Designing a nanobody against an ABM domain protein

The nanobody covers a mostly helical surface on its target, an ABM domain-containing protein from Rhodobacterales. The surface combines hydrophobic side chains, small residues and a few charged groups, bordered by loops and part of a strand. All structures and outcomes here come from computed predictions, and no affinity has been measured.

Target sequence: MSVLERVRFKTIPGTNEAAFLKAAEATSIWAKQQPGFMYRTLVKDGDHWEDLVYWNNEANAKAAGEAFVRAPENAELGAMIAPDTVVMSHLPQMHEAYAKGY

Starting nanobody: QVQLQESGGGLVQAGGSLRLSCAASGSISSDNAMGWYRQAPGKQRELLASIDSDGRTYYADSVKDRFTISRDNAKNTVYLQINSLKPEDTAVYYCNSPEIDPSGTFYNYWGQGTQVTVSS

In silico complex, binder last:
Amino acid sequence: MSVLERVRFKTIPGTNEAAFLKAAEATSIWAKQQPGFMYRTLVKDGDHWEDLVYWNNEANAKAAGEAFVRAPENAELGAMIAPDTVVMSHLPQMHEAYAKGY
Amino acid sequence: QVQLQESGGGLVQAGGSLRLSCAASGSISSDNAMGWYRQAPGKQRELLASIDSDGRTYYADSVKDRFTISRDNAKNTVYLQINSLKPEDTAVYYCNSPEIDPSGTFYNYWGQGTQVTVSS
Repeated sequence: MSVLERVRFKTIPGTNEAAFLKAAEATSIWAKQQPGFMYRTLVKDGDHWEDLVYWNNEANAKAAGEAFVRAPENAELGAMIAPDTVVMSHLPQMHEAYAKGY
Repeated sequence: QVQLQESGGGLVQAGGSLRLSCAASGSISSDNAMGWYRQAPGKQRELLASIDSDGRTYYADSVKDRFTISRDNAKNTVYLQINSLKPEDTAVYYCNSPEIDPSGTFYNYWGQGTQVTVSS
């Protein structure tokens, strides 16, 4: 069953947004190579970010989470995250719909 | 309680070189990437380089070909060779190791830092 990996967090104070988004791009390049990767979107909610990643199953989502800290290209994004602000969950995808052309 | 210990900083003339060392305690996972960062006064901490347990490296765009990261897994120690030092390299240099716990919570372990001062 496909899952949504939902990670909500703040960046450390004073983090430059353009630098943060560039660091996120490096993590997307890495994520696309991980087994089961489907889709990622990174959205902003006031002073929080939500990193939303769809995986084809929970096992692959969890394996990618463990592999995240092993990959050196993820270091810059990881260092920008305020660790005491992180809320993470894996949510079963119960329904999906796409516009024609997607 | 210190799990990462930097050493090798100091005062050096422009054009000189330094080799920084970061020793990790046994509680730091050897499978995780380790990295070097620096922070100059009034600036944000910036990534310089990161390395995984297999020796694969990643360098930030801000790092020119002057920096080389390497790792000795037997000693659980990571090195940063900094060549052709310039006054703008003056900063506190920090070692880092990320971790994710069984609950999925993300942590960063930081050393206390080692000062590098480059005189003109």

Numbering is sequential along each chain and follows no antibody scheme. At the start, CDR1 lies against target V69 and R70, CDR2 against P72 and E73, and CDR3 against F68, V69 and G78, while the framework covers target A75, E76 and A79. Every change is in the nanobody, and each variant is compared with the working design, the best one so far.

Variant 1. Four changes come together: Y to L at position 58 in CDR2 and, in CDR3, P to F at 98, E to D at 99 and F to Y at 106. On the target, Y58 touches P72 and E73, P98 touches V69, E99 grazes V69, and F106 meets F68, V69 and G78. Predicted affinity rises, and this becomes the working design. F98 now spans target F68, V69, N74 and G78, while Y106 hydrogen-bonds to the G78 backbone and reaches I81, P83 and V86. Wider hydrophobic coverage may help, though no single change can take the credit.

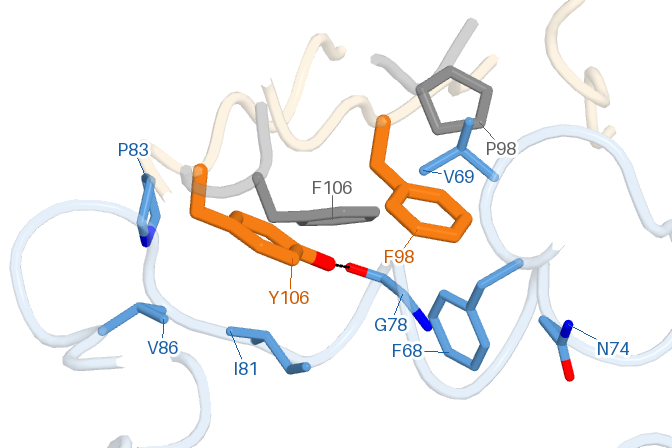
F to Y at 106 and P to F at 98, with old side chains gray, new ones orange, and target residues including F68, V69, G78 and I81 blue. Dashes in these pictures mark polar contacts in a single prediction; only those that persist from model to model count as bonds in the text.

Variant 2. The changes are S to V at position 50, R to Y at 56, I to L at 100 and Y to D at 106. S50 and R56 touch target P72, R56 forms a salt bridge with E73, I100 touches V69, and Y106 covers G78, I81, P83 and V86. The variant is predicted to bind far worse. It has no reliable placement, but losing the salt bridge and bringing a charge to a hydrophobic patch are plausible costs.

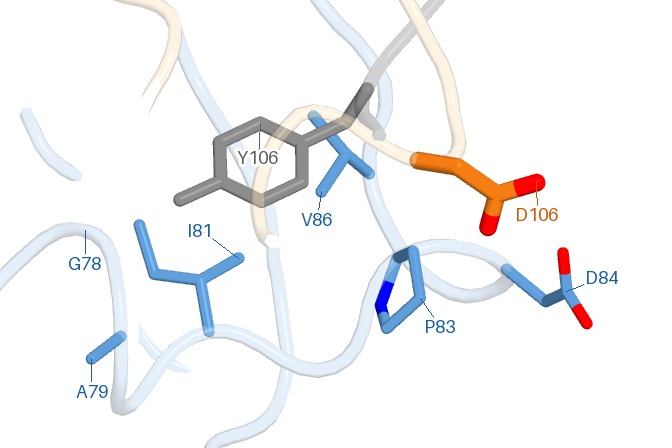
Y to D at 106, laid onto the working design's pose beside target G78, I81, P83, D84 and V86.

Variant 3. Y to F at position 106 removes the hydroxyl from the residue that hydrogen-bonds to target G78. Predicted affinity is about the same, and Y106 stays. F106 loses the bond but still meets target I81, P83 and V86, suggesting that the ring matters more than the hydroxyl.

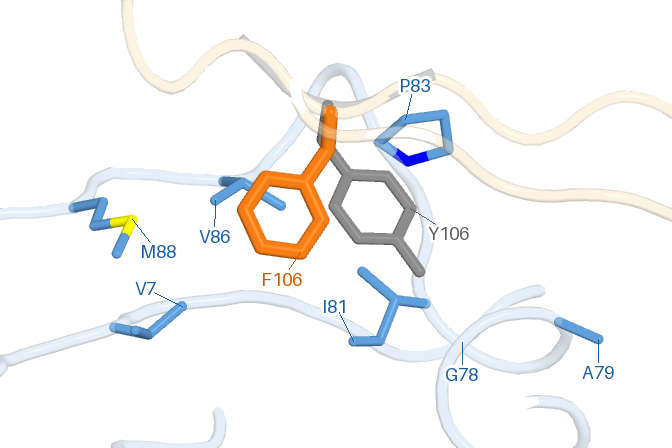
Y to F at 106, with target G78, I81, P83 and V86.

Variant 4. This combines I to K at position 51, L to I at 58, N to E at 96 and Y to H at 106. I51 grazes target P72, L58 touches P72 and E73, N96 touches A79, and Y106 covers the I81 patch. Predicted affinity falls sharply. The binding arrangement is too uncertain to read, though the new charges or the more polar ring could be responsible.

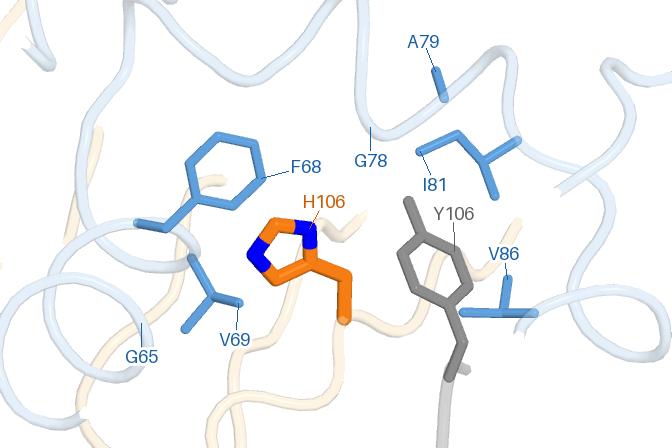
Y to H at 106, laid onto the working design's pose beside target F68, G78, I81 and V86.

Variant 5. D to E at position 99 restores the starting residue at a CDR3 site that only brushes target V69. Predicted affinity is far lower, and no dependable complex emerges. The contacts do not explain this; perhaps the shorter aspartate supports the shape of the altered loop.

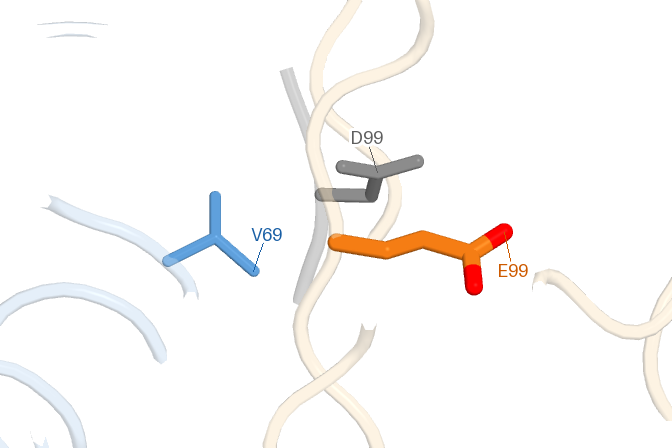
D to E at 99, with target V69.

Variant 6. R to W at position 56 replaces the CDR2 residue that rests on target P72 and pairs with E73. The nanobody is predicted to bind far worse, with no clear seat on the target. Tryptophan is bulky and cannot form the salt bridge, and either property may account for the loss.

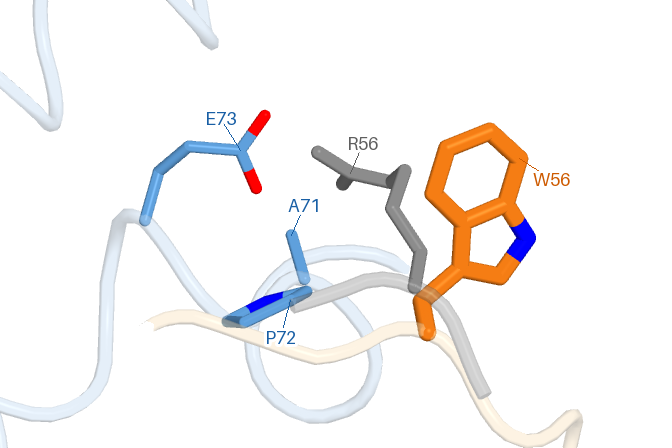
R to W at 56, with target A71, P72 and E73.

Variant 7. S to G at position 50 removes a CDR2 side chain that touches target P72, where the serine also bonds to the backbone. Predicted affinity falls steeply. G50 hardly reaches the proline, and binder D52 and Y37 lose contacts with target P72 and A79, respectively. Serine probably helps seat this whole face.

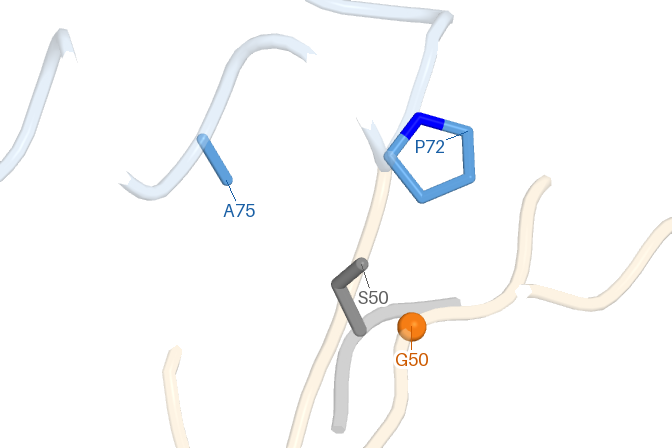
S to G at 50, with target P72 and A75.

Variant 8. N to Y at position 96 enlarges a CDR3 residue lying against target A79. Predicted affinity is lower. Y96 touches target A75 and A79 and bonds to the G78 and A79 backbone, but binder N108 loses its hold on A79. The ring seems to gain contacts at its neighbor's expense.

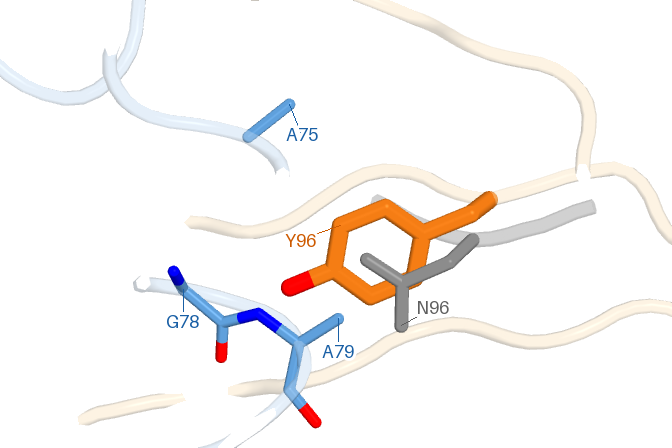
N to Y at 96, with target A75, G78 and A79.

Variant 9. N to Y at position 32 alters a CDR1 residue touching target V69. This variant is predicted to bind far worse. Y32 still meets V69, while framework Q44 loses a hydrogen bond to target G14. The ring may shift the nanobody, but the contacts hardly explain so large a drop.

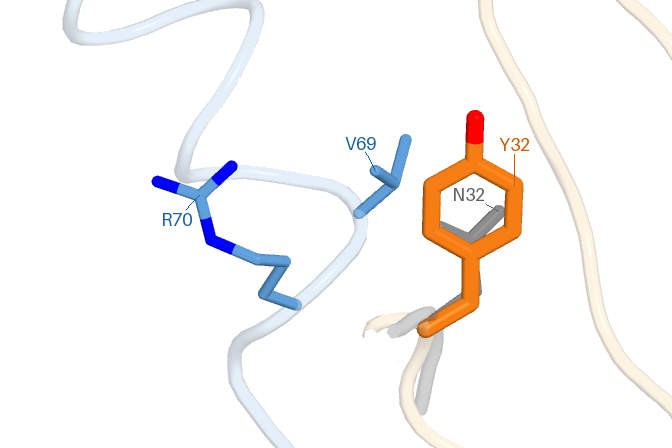
N to Y at 32, with target V69 and R70.

Variant 10. D to S at position 52 removes a CDR2 charge resting against target P72. Predicted affinity is higher, and the change joins the working design. S52 keeps the proline contact, and binder A33 gains one with target R70. A small neutral residue may sit more comfortably near the target's acidic E73.

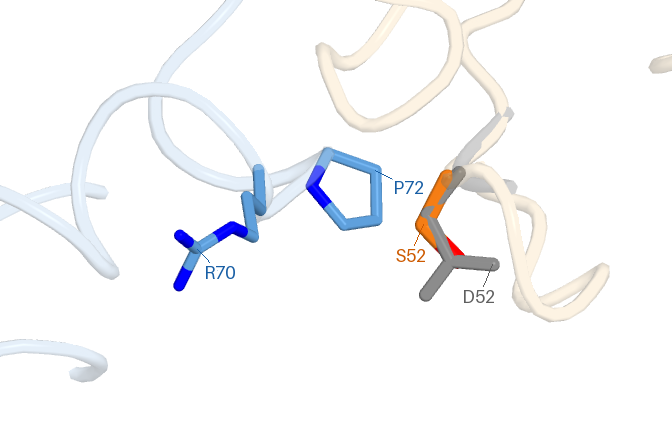
D to S at 52, with target R70 and P72.

Variant 11. The changes are L to Y at position 58, D to S at 99, I to L at 100 and Y to F at 106. L58 touches target P72 and E73, D99 grazes V69, I100 meets V69 and M88, and Y106 covers G78 and the I81 patch. Predicted affinity is much lower. L100 loses target V69, F106 lacks the G78 hydrogen bond, and binder N96 leaves A79. Variant 5 makes the loss of D99 another suspect, but the effects cannot be separated.

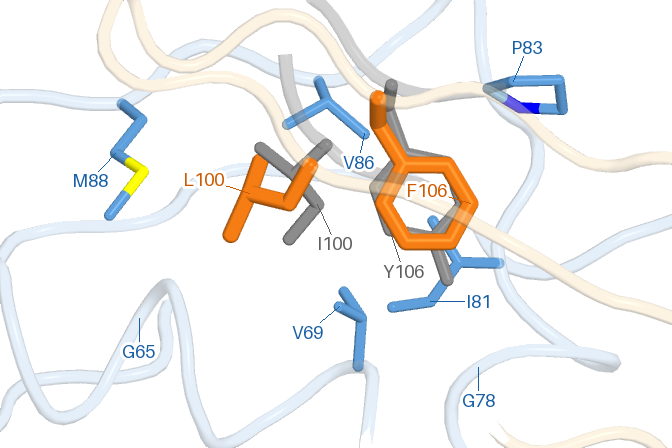
Y to F at 106 and I to L at 100, with target V69, G78, I81, V86 and M88.

Variant 12. F to I at position 98 replaces the ring spanning target F68, V69, N74 and G78. Predicted affinity holds roughly steady, and F98 is retained. Isoleucine reaches all of these except N74, so a branched hydrophobic side chain appears sufficient.

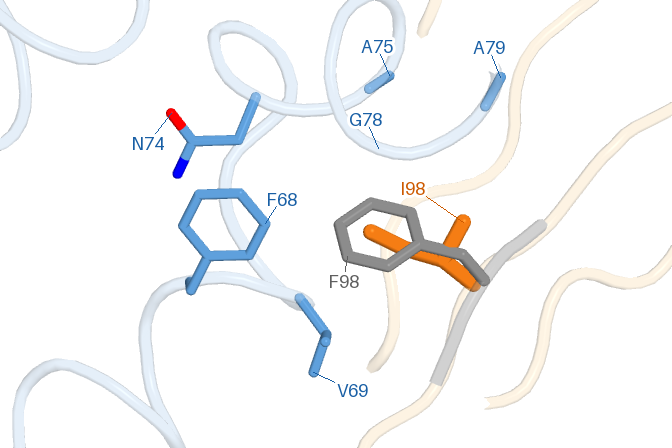
F to I at 98, with target F68, V69, N74 and G78.

Variant 13. This combines S to N at position 50, I to V at 51, F to L at 98 and Y to F at 106. S50 bonds to target P72, I51 grazes it, F98 covers the F68 and V69 patch, and Y106 the I81 patch. The variant is predicted to bind far worse. N50 and L98 now meet target A75, CDR1 loses its backbone bond to V69, and new contacts gather around target R70. The nanobody appears to have slid across the site.

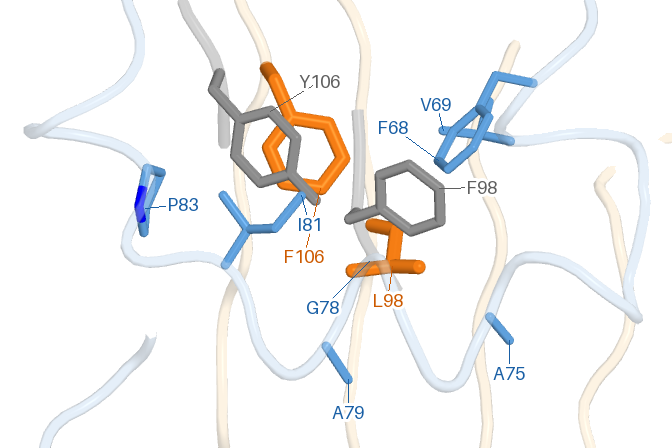
Y to F at 106 and F to L at 98, with target F68, V69, A75, G78 and I81.

Variant 14. Y to I at position 106 replaces the ring covering target G78, I81, P83 and V86. Predicted affinity falls. I106 reaches only G78 and I81 and makes no hydrogen bond. Since phenylalanine is tolerated without that bond, the shorter reach is the likelier cause.

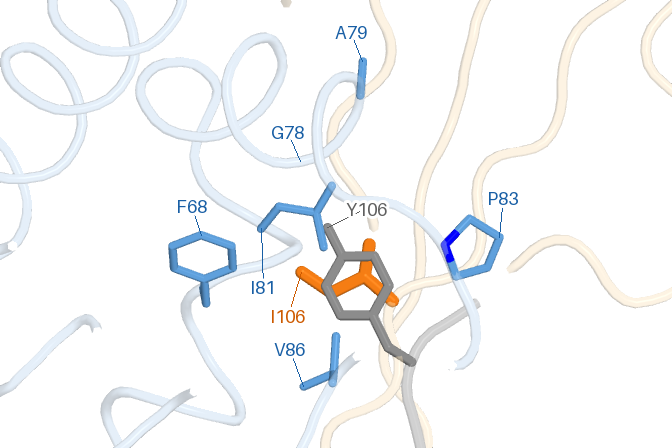
Y to I at 106, with target G78, I81, P83 and V86.

Variant 15. The changes are R to N at position 56, L to I at 58, N to I at 96 and F to Y at 98. R56 and L58 touch target P72 and E73, N96 touches A79, and F98 covers the F68 and V69 patch. Predicted affinity is far lower. No trustworthy arrangement remains to inspect, though losing the R56 salt bridge would fit variant 6.

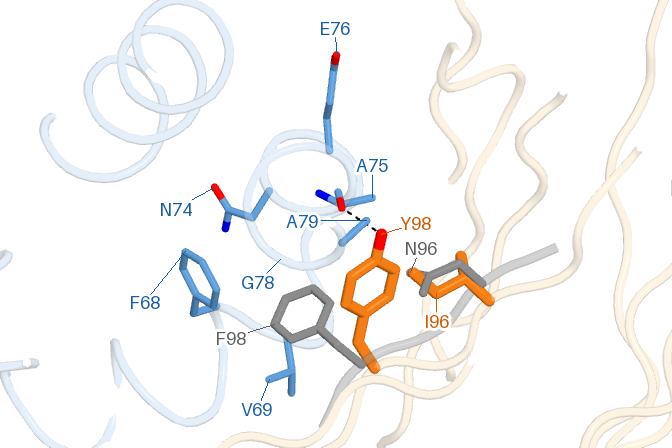
F to Y at 98 and N to I at 96, with target F68, V69, N74, G78 and A79.

Variant 16. D to E at position 31 lengthens a CDR1 side chain touching target R70. Predicted affinity is essentially unchanged, and D31 stays. E31 only skims the arginine, suggesting that this contact contributes little.

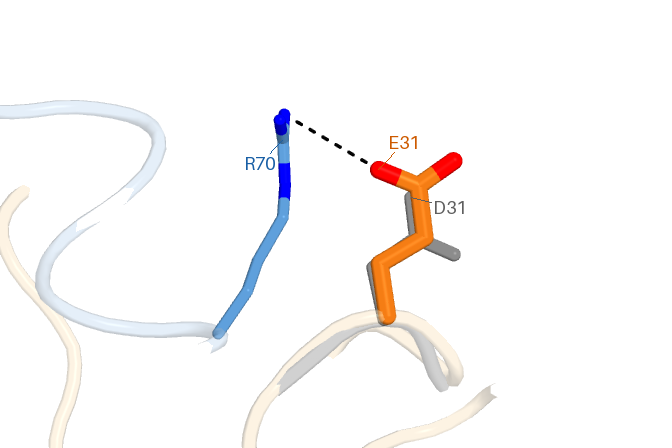
D to E at 31, with target R70.

Variant 17. S to A at position 53 alters a CDR2 residue with no consistent target contact. The variant is predicted to bind better and becomes the working design. A53 has no lasting contact either, so the interface offers no explanation; an effect on loop shape is possible.

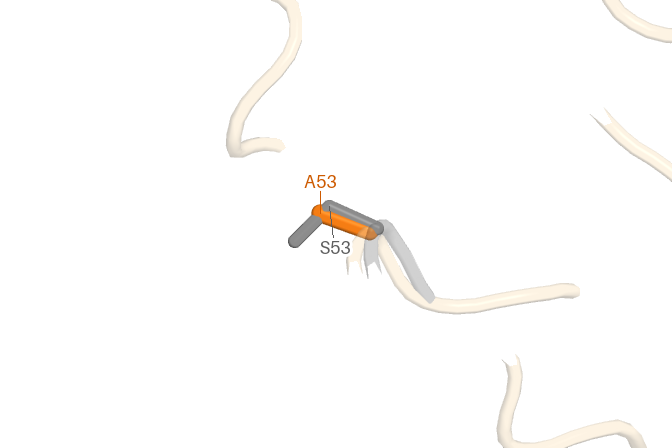
S to A at 53, with no target residue close enough to draw.

Variant 17 is the best design overall and is predicted to bind far better than the start. It carries S52, A53, L58, F98, D99 and Y106.

Final nanobody: QVQLQESGGGLVQAGGSLRLSCAASGSISSDNAMGWYRQAPGKQRELLASISADGRTLYADSVKDRFTISRDNAKNTVYLQINSLKPEDTAVYYCNSFDIDPSGTYYNYWGQGTQVTVSS

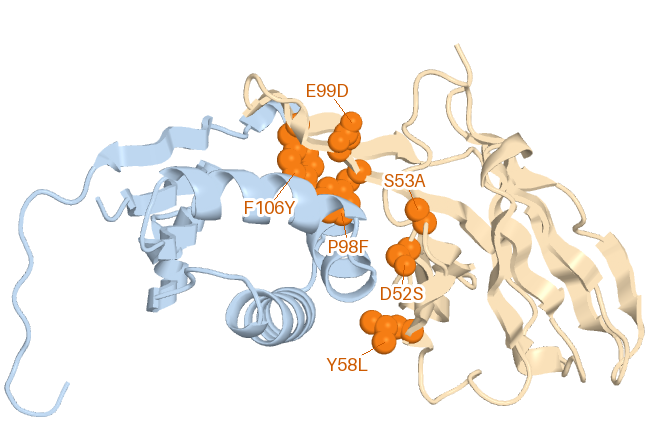
The final complex, with the target pale blue, the nanobody pale orange, and side chains that differ from the start as orange spheres.

The predictions favor a binder that combines hydrophobic coverage with hydrogen bonds to the target's backbone. In CDR3, they favor F or I at position 98 against target F68 and V69, and Y or F at 106 reaching I81, P83 and V86. Around target P72 and E73, they favor serines at binder positions 50 and 52 and a salt-bridging arginine at 56. Binder A33, Y37 and N108 supply further backbone bonds, although none is varied here.

D99 and A53 are preferred despite having little or no target contact. The predictions argue against tyrosine at 32 or 96, tryptophan at 56, glycine at 50, glutamate at 99 and isoleucine at 106. On this surface, a larger side chain with more contacts can still lower predicted affinity.